The target is a universal stress protein from Microbacteriaceae.

Target sequence: MTEHTPTDPRRVILVGVEGSRPDTVLQQAGELARDLGCELVCAHVDLGRYTVEENPDGSVHSLPLDPDLPELDEDSFDPKLAAQIERVLAPTGVSWSVRALAGEPARALAHLANTLNARMIIVGTHEASLRRGMREFFRSSVAVHLAHRQNRPVLVIPLSPVTDGGALPWE

Starting binder sequence: HYIYNGVIMSPEDLADPRLVNLISRLEELYVEYAKTGDEEVYKEIMKVLKQIAIIMVRKADAQ

Co-folded model of the target and the binder:
Amino acid sequence: MTEHTPTDPRRVILVGVEGSRPDTVLQQAGELARDLGCELVCAHVDLGRYTVEENPDGSVHSLPLDPDLPELDEDSFDPKLAAQIERVLAPTGVSWSVRALAGEPARALAHLANTLNARMIIVGTHEASLRRGMREFFRSSVAVHLAHRQNRPVLVIPLSPVTDGGALPWE
Amino acid sequence: HYIYNGVIMSPEDLADPRLVNLISRLEELYVEYAKTGDEEVYKEIMKVLKQIAIIMVRKADAQ
Repeated sequence: MTEHTPTDPRRVILVGVEGSRPDTVLQQAGELARDLGCELVCAHVDLGRYTVEENPDGSVHSLPLDPDLPELDEDSFDPKLAAQIERVLAPTGVSWSVRALAGEPARALAHLANTLNARMIIVGTHEASLRRGMREFFRSSVAVHLAHRQNRPVLVIPLSPVTDGGALPWE
Repeated sequence: HYIYNGVIMSPEDLADPRLVNLISRLEELYVEYAKTGDEEVYKEIMKVLKQIAIIMVRKADAQ
């Protein structure tokens, strides 16, 4: 199931699928959405493309930033990623759909969340980020930028555990 | 907004004792996880994160 158009006023949770180990984020997001009576919208933001037009469902038409790359079908969600999403989400029983986005992830996710009136935005973070805190590395991360761009709740799920000691909390 | 242990909180959230207690628990779990790498501690982190998320969504619904 790659798309679901609601026929009644359903509540939406938006999850960003950013290409690292998405199974943990998807599993947790699916269970949470089901438990809250929400549908789950799974968005992937392609950093190598930019938006040229927005569709009514919030997905976008996009073109590559690199003008030498061929124009691909920008309306298609990657079928391999969609299959992975279905494999993880089917056991949860949650109602879900996908959205292909482009550009800077926090801006794209914040905009889509506003379009869908999402109750929450869920993103994953690399396990090194959890261990060192959000300040340590790519902590100009989607979560930090979302905090500055919108007021909906944001949940950050650690993608993989890290076993060495000394990690600090977020600072 | 403030980022606390993987949760983005408003000043109003910081005044909510349910959220403050869960964030304090989450902080303890992150410290323990950083020391041990224990999978059971990781599972507890996920449980506390979900409890926080449920409260935050319900507060948004009440508004």

Every structure and every effect on binding described here is computed, not measured.

## Variant 1: Asn5Lys and Leu49Phe

The starting design is the first incumbent, against which replacements are judged. Its loop residue Asn5 has no steady target contact, while Leu49, in helix 3, rests on target Leu155. The pair of replacements is predicted to harm binding and is dropped. Lys5 only grazes target Phe138, and Phe49 touches Leu155 and Val156. The ring may fit poorly against this strand, although the contacts show no clear cause.

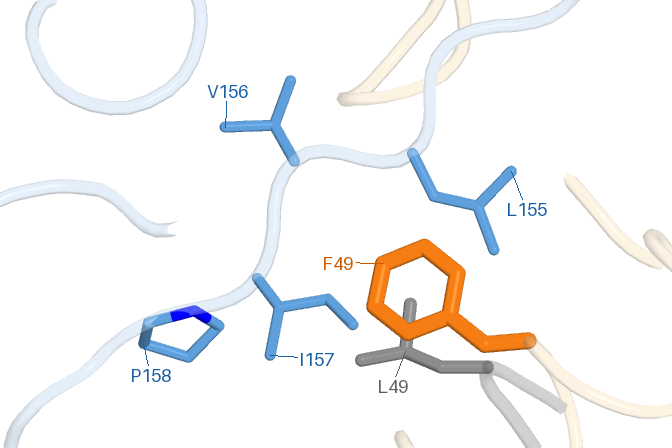
Leu49Phe beside target Leu155 to Pro158, with the old side chain gray, the new one orange and the target blue. These views use one predicted model apiece and draw its polar contacts as dashes; only those that persist from model to model count as bonds in the text.

## Variant 2: Ala34Gly and Met46Gln

Binder Ala34, in helix 2, makes no lasting contact; Met46, in helix 3, lies against target Gln28, Ile157 and Pro158. Swapped into the incumbent, the replacements impair predicted binding and are discarded. Gln46 retains only Gln28, and binder Tyr30 leaves target Leu130. A polar amide may suit this largely nonpolar site poorly, and glycine may loosen helix 2.

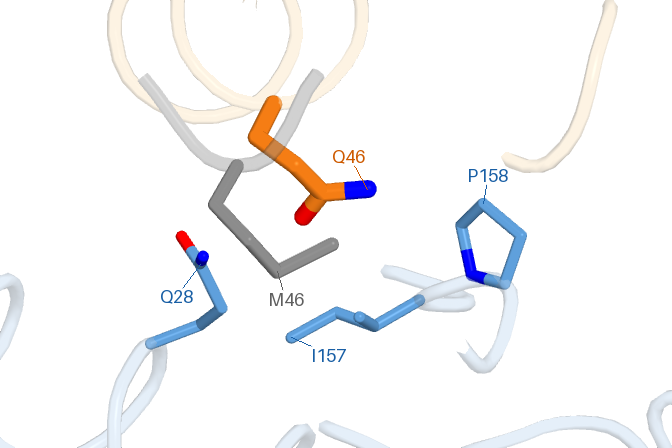
Met46Gln with target Gln28, Ile157 and Pro158.

## Variant 3: Met46Tyr and Lys50Ser

Met46 is replaced along with binder Lys50, which hydrogen-bonds to target Gln28 and forms a salt bridge with Glu31. With these replacements in place, predicted binding is far weaker, and the incumbent stays. No reliable pose emerges. Tyrosine may crowd the methionine's site, while serine is too short and uncharged to take over the lysine's role.

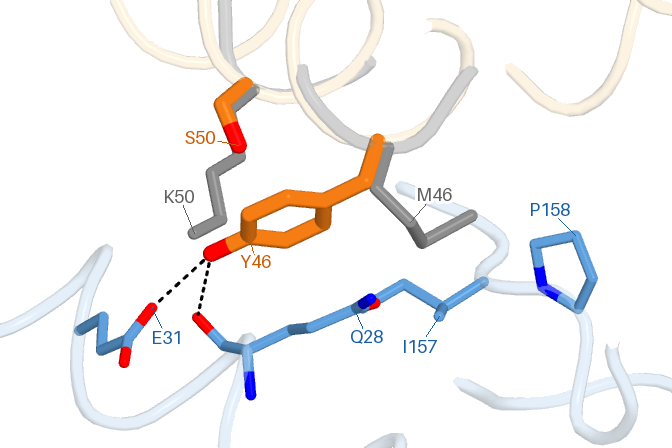
Met46Tyr and Lys50Ser with target Gln28, Glu31, Ile157 and Pro158.

## Variant 4: Ile8Leu and Tyr33His

Binder Ile8, in strand 2, covers target Ala143, Ala147 and Val154 and pairs with the Val154 backbone. Tyr33, in helix 2, touches target Pro161. The variant is predicted to preserve affinity and is not adopted. Leu8 loses Ala143 but keeps the rest, and His33 still meets Pro161, suggesting that both positions tolerate similar side chains.

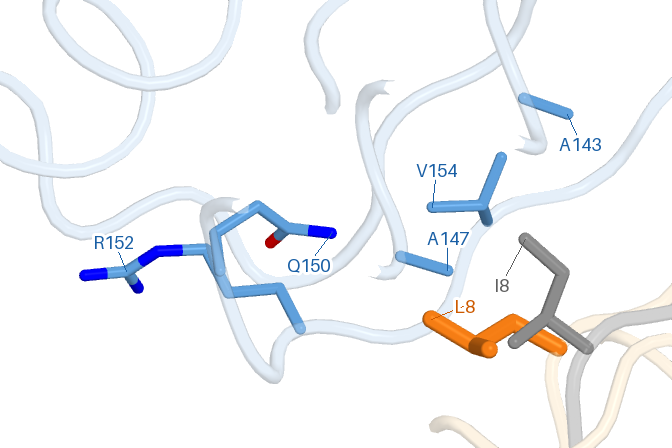
Ile8Leu with target Ala143, Ala147 and Val154.

## Variant 5: Tyr33Lys and Lys50Arg

Binder Tyr33 sits on target Pro161, and Lys50 engages target Gln28 and Glu31. These replacements are predicted to be detrimental and are not kept. Lys33 scarcely reaches Pro161. Arg50 forms salt bridges with target Glu31 and Asp35, but loses the Gln28 hydrogen bond and approaches the like-charged target Arg34. Either replacement could account for the decline.

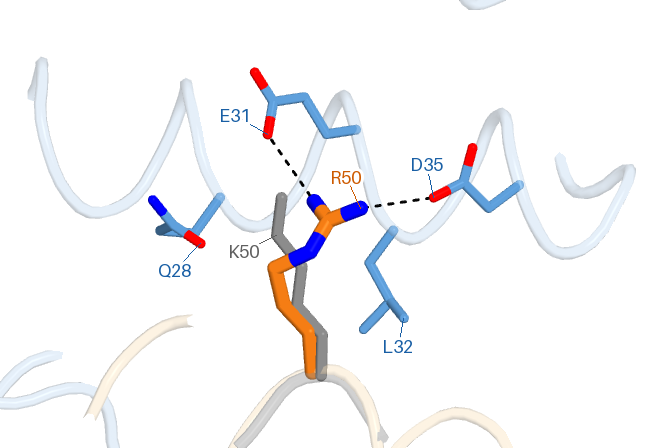
Lys50Arg with target Gln28, Glu31, Leu32 and Asp35.

## Variant 6: Met46Leu and Ala53Gln

In binder helix 3, Met46 contacts target Gln28, Ile157 and Pro158, and Ala53 nestles against target Leu32 and Met120. Introducing the pair severely impairs predicted binding, so the incumbent stands. The complex cannot be modelled with confidence. Glutamine plausibly forces a larger, polar group into a hydrophobic space suited to a methyl.

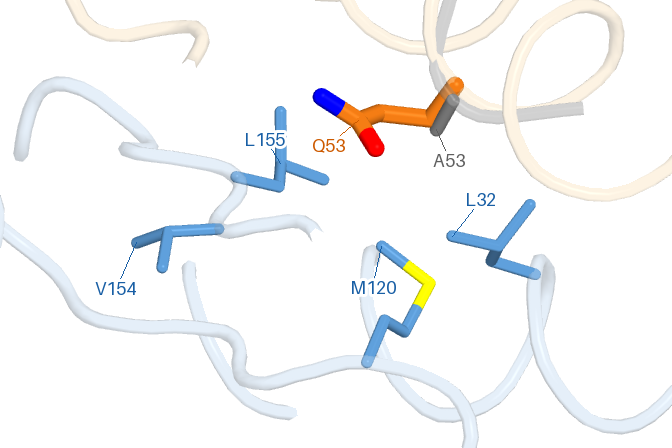
Ala53Gln with target Leu32, Met120, Val154 and Leu155.

## Variant 7: Met46Asp and Ala53Met

The same binder positions, facing target Ile157 and Met120 respectively, now receive aspartate and methionine. Predicted binding is far weaker than for the incumbent, and the variant is rejected. Again the pose is uncertain. Aspartate would bring a charge to nonpolar residues, and methionine, though hydrophobic, may be too large for position 53.

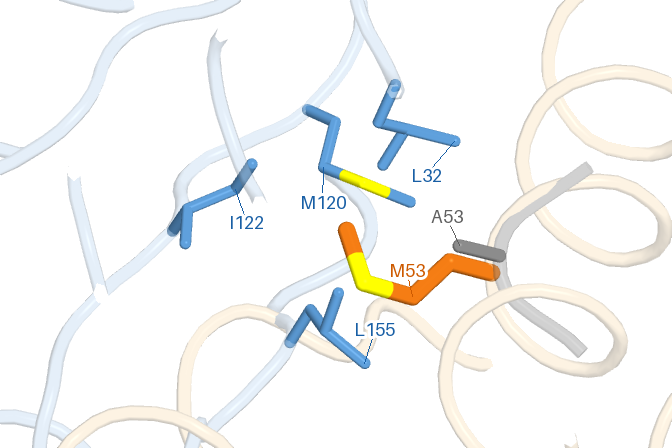
Ala53Met, laid onto the earlier design's pose, with target Leu32, Met120, Ile122 and Leu155.

## Variant 8: His1Arg and Leu49Ala

The binder's terminal His1 hydrogen-bonds to target Asn151 and the Ala147 backbone, while Leu49 contacts target Leu155. The variant is predicted to lower affinity and is set aside. Arg1 finds no steady partner, and Ala49 hardly reaches Leu155. The likely costs are a detached terminus and a gap beneath helix 3.

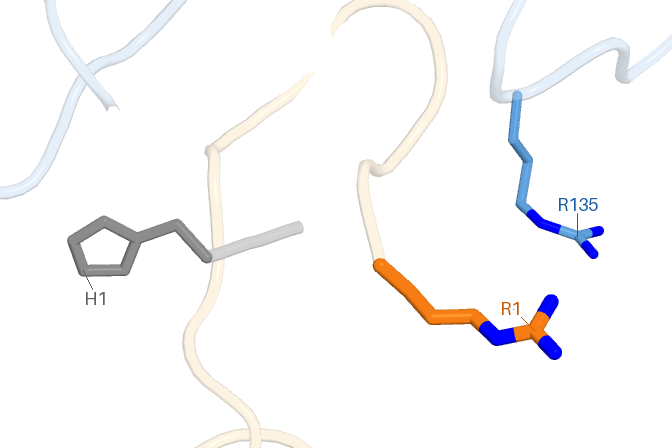
His1Arg near target Arg135, with the old binder laid onto the new pose.

## Variant 9: Ile8Val and Met46Leu

Binder Ile8 lies over target Ala143, Ala147 and Val154, and Met46 over Gln28, Ile157 and Pro158. The replacements are predicted to benefit binding, and this variant becomes the incumbent. Val8 keeps Ala147 and the Val154 pairing; Leu46 touches only Gln28. Further along helix 3, binder Ile54 gains target Leu32 and Arg58 gains Leu36, so the helix may seat better. Leucine is thus acceptable at position 46, pointing to Ala53Gln as the likely problem in variant 6.

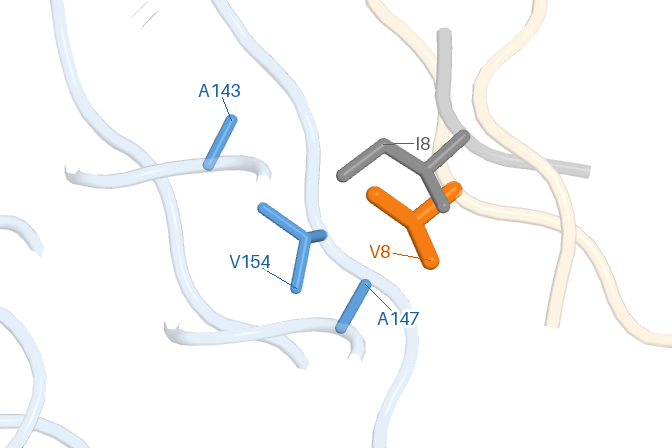
Ile8Val with target Ala143, Ala147 and Val154.

## Variant 10: Ile3Met and Tyr4Lys

In binder strand 1, Ile3 touches target Val144 and Ala147, whereas Tyr4 has no stable contact. Swapped into the incumbent, the pair greatly boosts predicted binding and is carried forward. Met3 reaches target Phe138, Ala143 and Val144, while Lys4 remains uninvolved. Binder Tyr30 also moves from target Leu130 to Pro158, and Ala34 takes up Leu130. Flexible methionine probably fits the hydrophobic patch better, although an indirect contribution from Lys4 cannot be excluded.

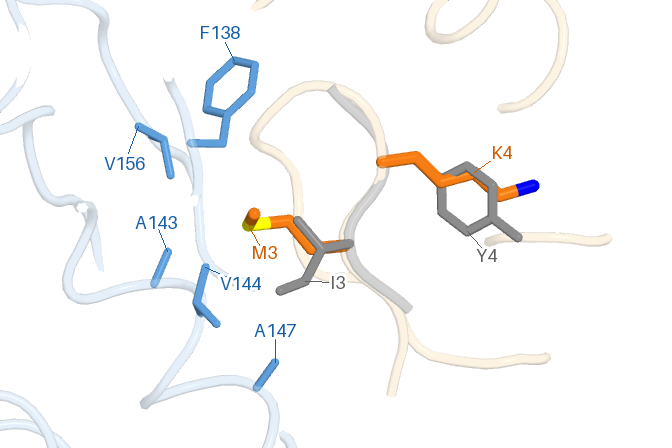
Ile3Met and Tyr4Lys with target Phe138, Ala143, Val144 and Ala147.

## Variant 11: Val8Arg and Gly37Thr

Binder Val8 contacts target Ala147 and Val154; loop residue Gly37 has no consistent partner. With both replaced, predicted binding is weaker, and the incumbent is retained. Arg8 hydrogen-bonds to the target backbone at Ala147, Gln150, Asn151 and Arg152, while Thr37 brushes target Glu127. However, binder Met3 loses target Val144. The new bonds may not repay disturbed packing, or the loop may need glycine's flexibility.

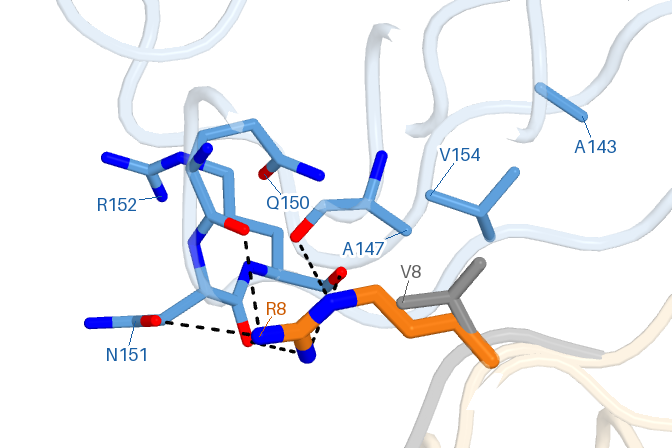
Val8Arg with target Ala147, Gln150, Asn151, Arg152 and Val154.

## Variant 12: His1Leu and Ile54Val

Binder His1 now rests on target Asn151 and hydrogen-bonds to its backbone, and Ile54, in helix 3, meets target Leu36. The variant is predicted to enhance affinity and becomes the incumbent. Leu1 lies against Ala147 and Asn151 and forms a backbone-to-backbone hydrogen bond with Ala147; Val54 keeps Leu36. A better anchored terminus is a plausible cause, though neither replacement is tested alone.

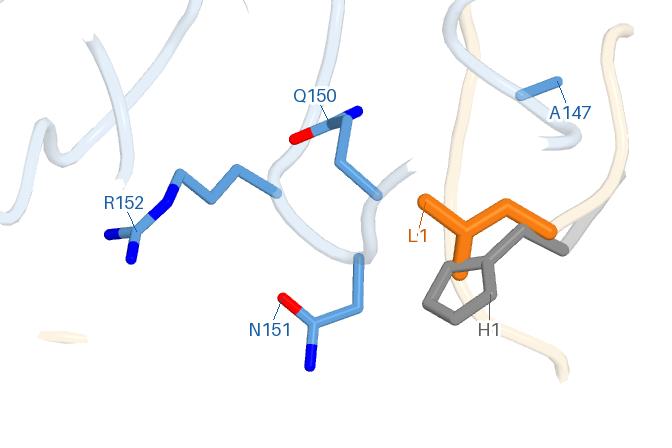
His1Leu with target Ala147, Gln150, Asn151 and Arg152.

## Variant 13: Leu49Arg and Asp61Arg

Binder Leu49 covers target Leu155, and Asp61, late in helix 3, forms salt bridges with target Arg11 and Arg119. The replacements are predicted to be very harmful and are discarded. No dependable pose is found. Arg49 would bury a charge against a hydrophobic strand, and Arg61 would turn attraction into repulsion.

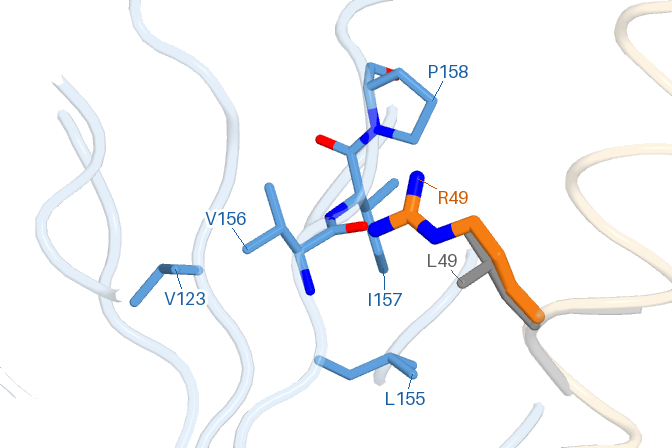
Leu49Arg, laid onto the earlier design's pose, with target Val123 and Leu155 to Pro158.

## Variant 14: Tyr30Phe and Asp61Met

Binder Tyr30, in helix 2, contacts target Met134, Phe138 and Pro158, while Asp61 pairs with target Arg11 and Arg119. Together the replacements sharply impair predicted binding and are dropped. Phe30 shifts to target Leu130, Gly133, Met134 and Phe137. Met61 touches the arginines without salt bridges, and binder Leu1 loses its backbone bond to target Ala147. Lost charge pairing is a likely cause, possibly compounded by the displaced ring.

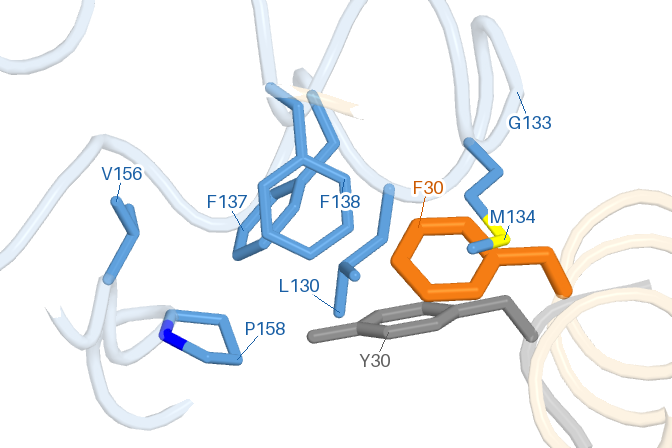
Tyr30Phe with target Leu130, Gly133, Met134, Phe137, Phe138 and Pro158.

## Variant 15: Gly37Phe and Met56Gln

Binder Gly37 lies just within reach of target Trp170, and Met56, in helix 3, spans target Met120 and Pro153. With these replacements, predicted binding is weaker than for the incumbent, which stays. Phe37 meets target Arg131, but Gln56 keeps only Pro153. Reduced hydrophobic coverage may be responsible, as may the loss of glycine, shared with variant 11.

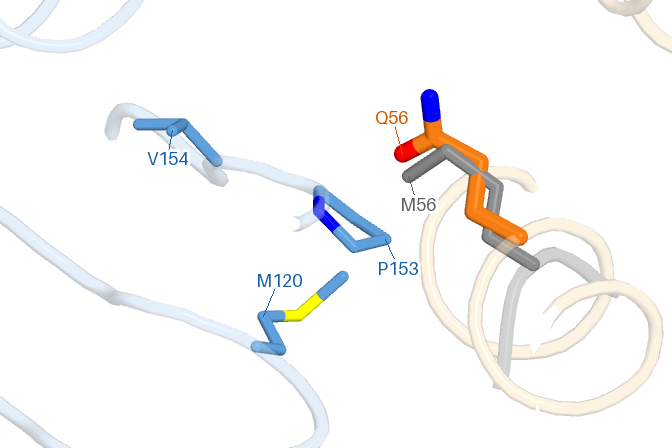
Met56Gln with target Met120, Pro153 and Val154.

## Variant 16: Leu1Lys and Tyr30Thr

Binder Leu1 sits on target Ala147 and Asn151, and Tyr30 bridges target Met134, Phe138 and Pro158. The variant is expected to lower affinity and is not kept. Lys1 hydrogen-bonds to Asn151 but gives up Ala147. Thr30 touches Met134, Phe137 and Phe138 but, like Phe30, misses Pro158. Tyrosine's reach may matter, and the result again suggests that a long, positive side chain anchors the terminus poorly.

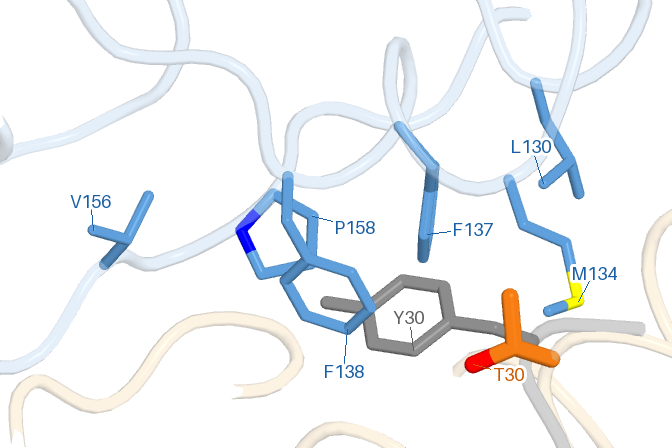
Tyr30Thr with target Met134, Phe137, Phe138 and Pro158.

## Variant 17: Tyr33Gln and Lys50Arg

In this incumbent, binder Tyr33 touches target Pro169, and Lys50 only skims target Leu32. The replacements are predicted to be inconsequential and are not adopted. Gln33 meets target Leu130, and Arg50 forms salt bridges with target Glu31 and Asp35. As in variant 5, these bridges bring no net gain, perhaps because water competes for the charges.

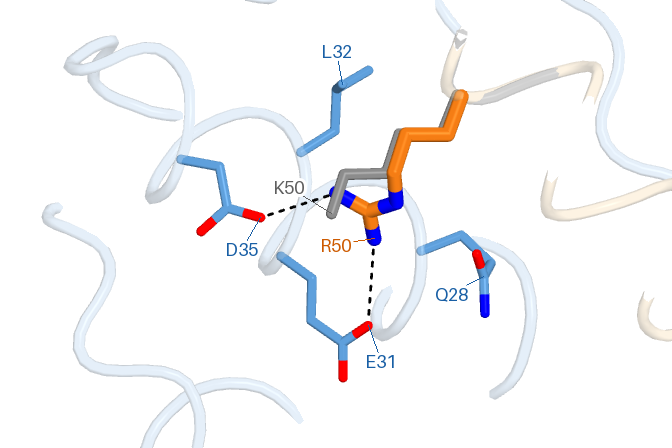
Lys50Arg with target Gln28, Glu31, Leu32 and Asp35.

## Variant 18: Glu39Lys and Tyr42Trp

Early in binder helix 3, Glu39 grazes target Val162. Tyr42 lies along target Pro158 to Ser160, hydrogen-bonding to the backbone at both ends. Swapping in the pair leaves predicted binding about the same, and the incumbent remains. Lys39 contacts Val162. Trp42 adds target Thr24 and Pro161 and bonds to the Pro158 and Leu159 backbone, suggesting that either hydrogen-bonding ring can serve.

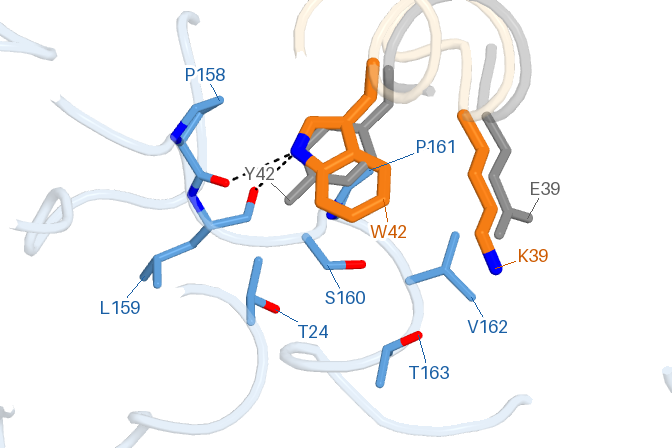
Tyr42Trp and Glu39Lys with target Thr24 and Pro158 to Val162.

## Variant 19: Val8Met and Leu49Gln

Binder Val8 contacts target Ala143, Ala147 and Val154, and Leu49 rests on target Leu155. With both replaced, predicted binding is far weaker, and the variant is rejected. Met8 loses Ala143. Gln49 still touches Leu155 and hydrogen-bonds to the target Val156 backbone, but binder Leu1 loses its Ala147 bond and Met3 leaves Val144. Burying an amide may be costly, and methionine may displace its neighbors.

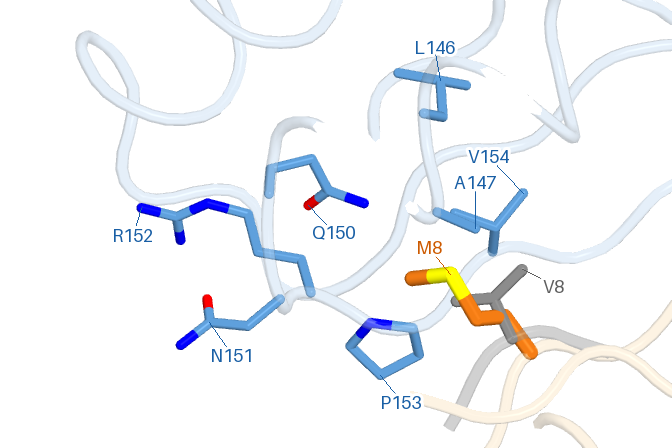
Val8Met with target Ala147, Pro153 and Val154.

## The final design

The best design is variant 12, which carries His1Leu, Ile3Met, Tyr4Lys, Ile8Val, Met46Leu and Ile54Val. It has a confidently modelled interface and is predicted to bind far better than the starting design.

Final binder sequence: LYMKNGVVMSPEDLADPRLVNLISRLEELYVEYAKTGDEEVYKEILKVLKQIAVIMVRKADAQ

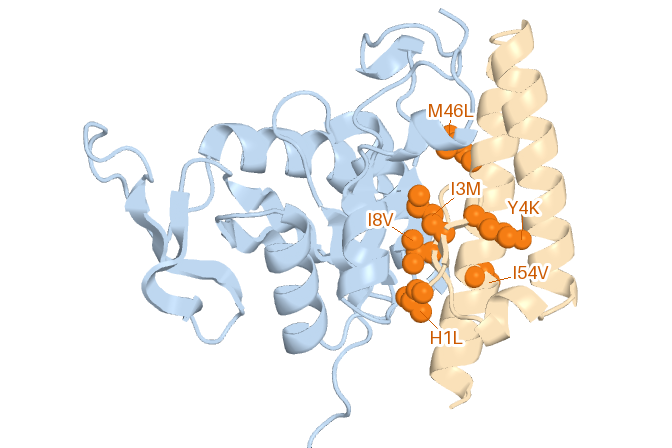
The final complex, with the target pale blue, the binder pale orange and the replaced side chains as orange spheres.

## What the target wants from a binder

Because replacements come in pairs, preferences at single positions are inferences. The predictions favor backbone pairing from binder Gly6 and Val8 to target Val156 and Val154, with nonpolar side chains over target Ala143 to Ala147: leucine at position 1, methionine at 3 and compact valine at 8.

Along helix 3, they favor a fitted hydrophobic face: Leu46 near target Gln28, Leu49 on Leu155, small Ala53 against Leu32 and Met120, Val54 and Val57 on Leu36, and Met56 on Pro153. Binder Asp61 supplies a negative charge for target Arg11 and Arg119. Tyr30 and a tyrosine or tryptophan at 42 engage the region around target Pro158, while positions 33, 39 and 50 appear more permissive.

The predictions disfavor polar or charged residues at 46, 49 and 56, bulk at 53, long side chains at 8, and lysine or arginine at 1. Variants that replace Tyr30, Gly37, Leu49 or Asp61 consistently fare worse, and added hydrogen bonds or salt bridges do not appear to make up for lost packing.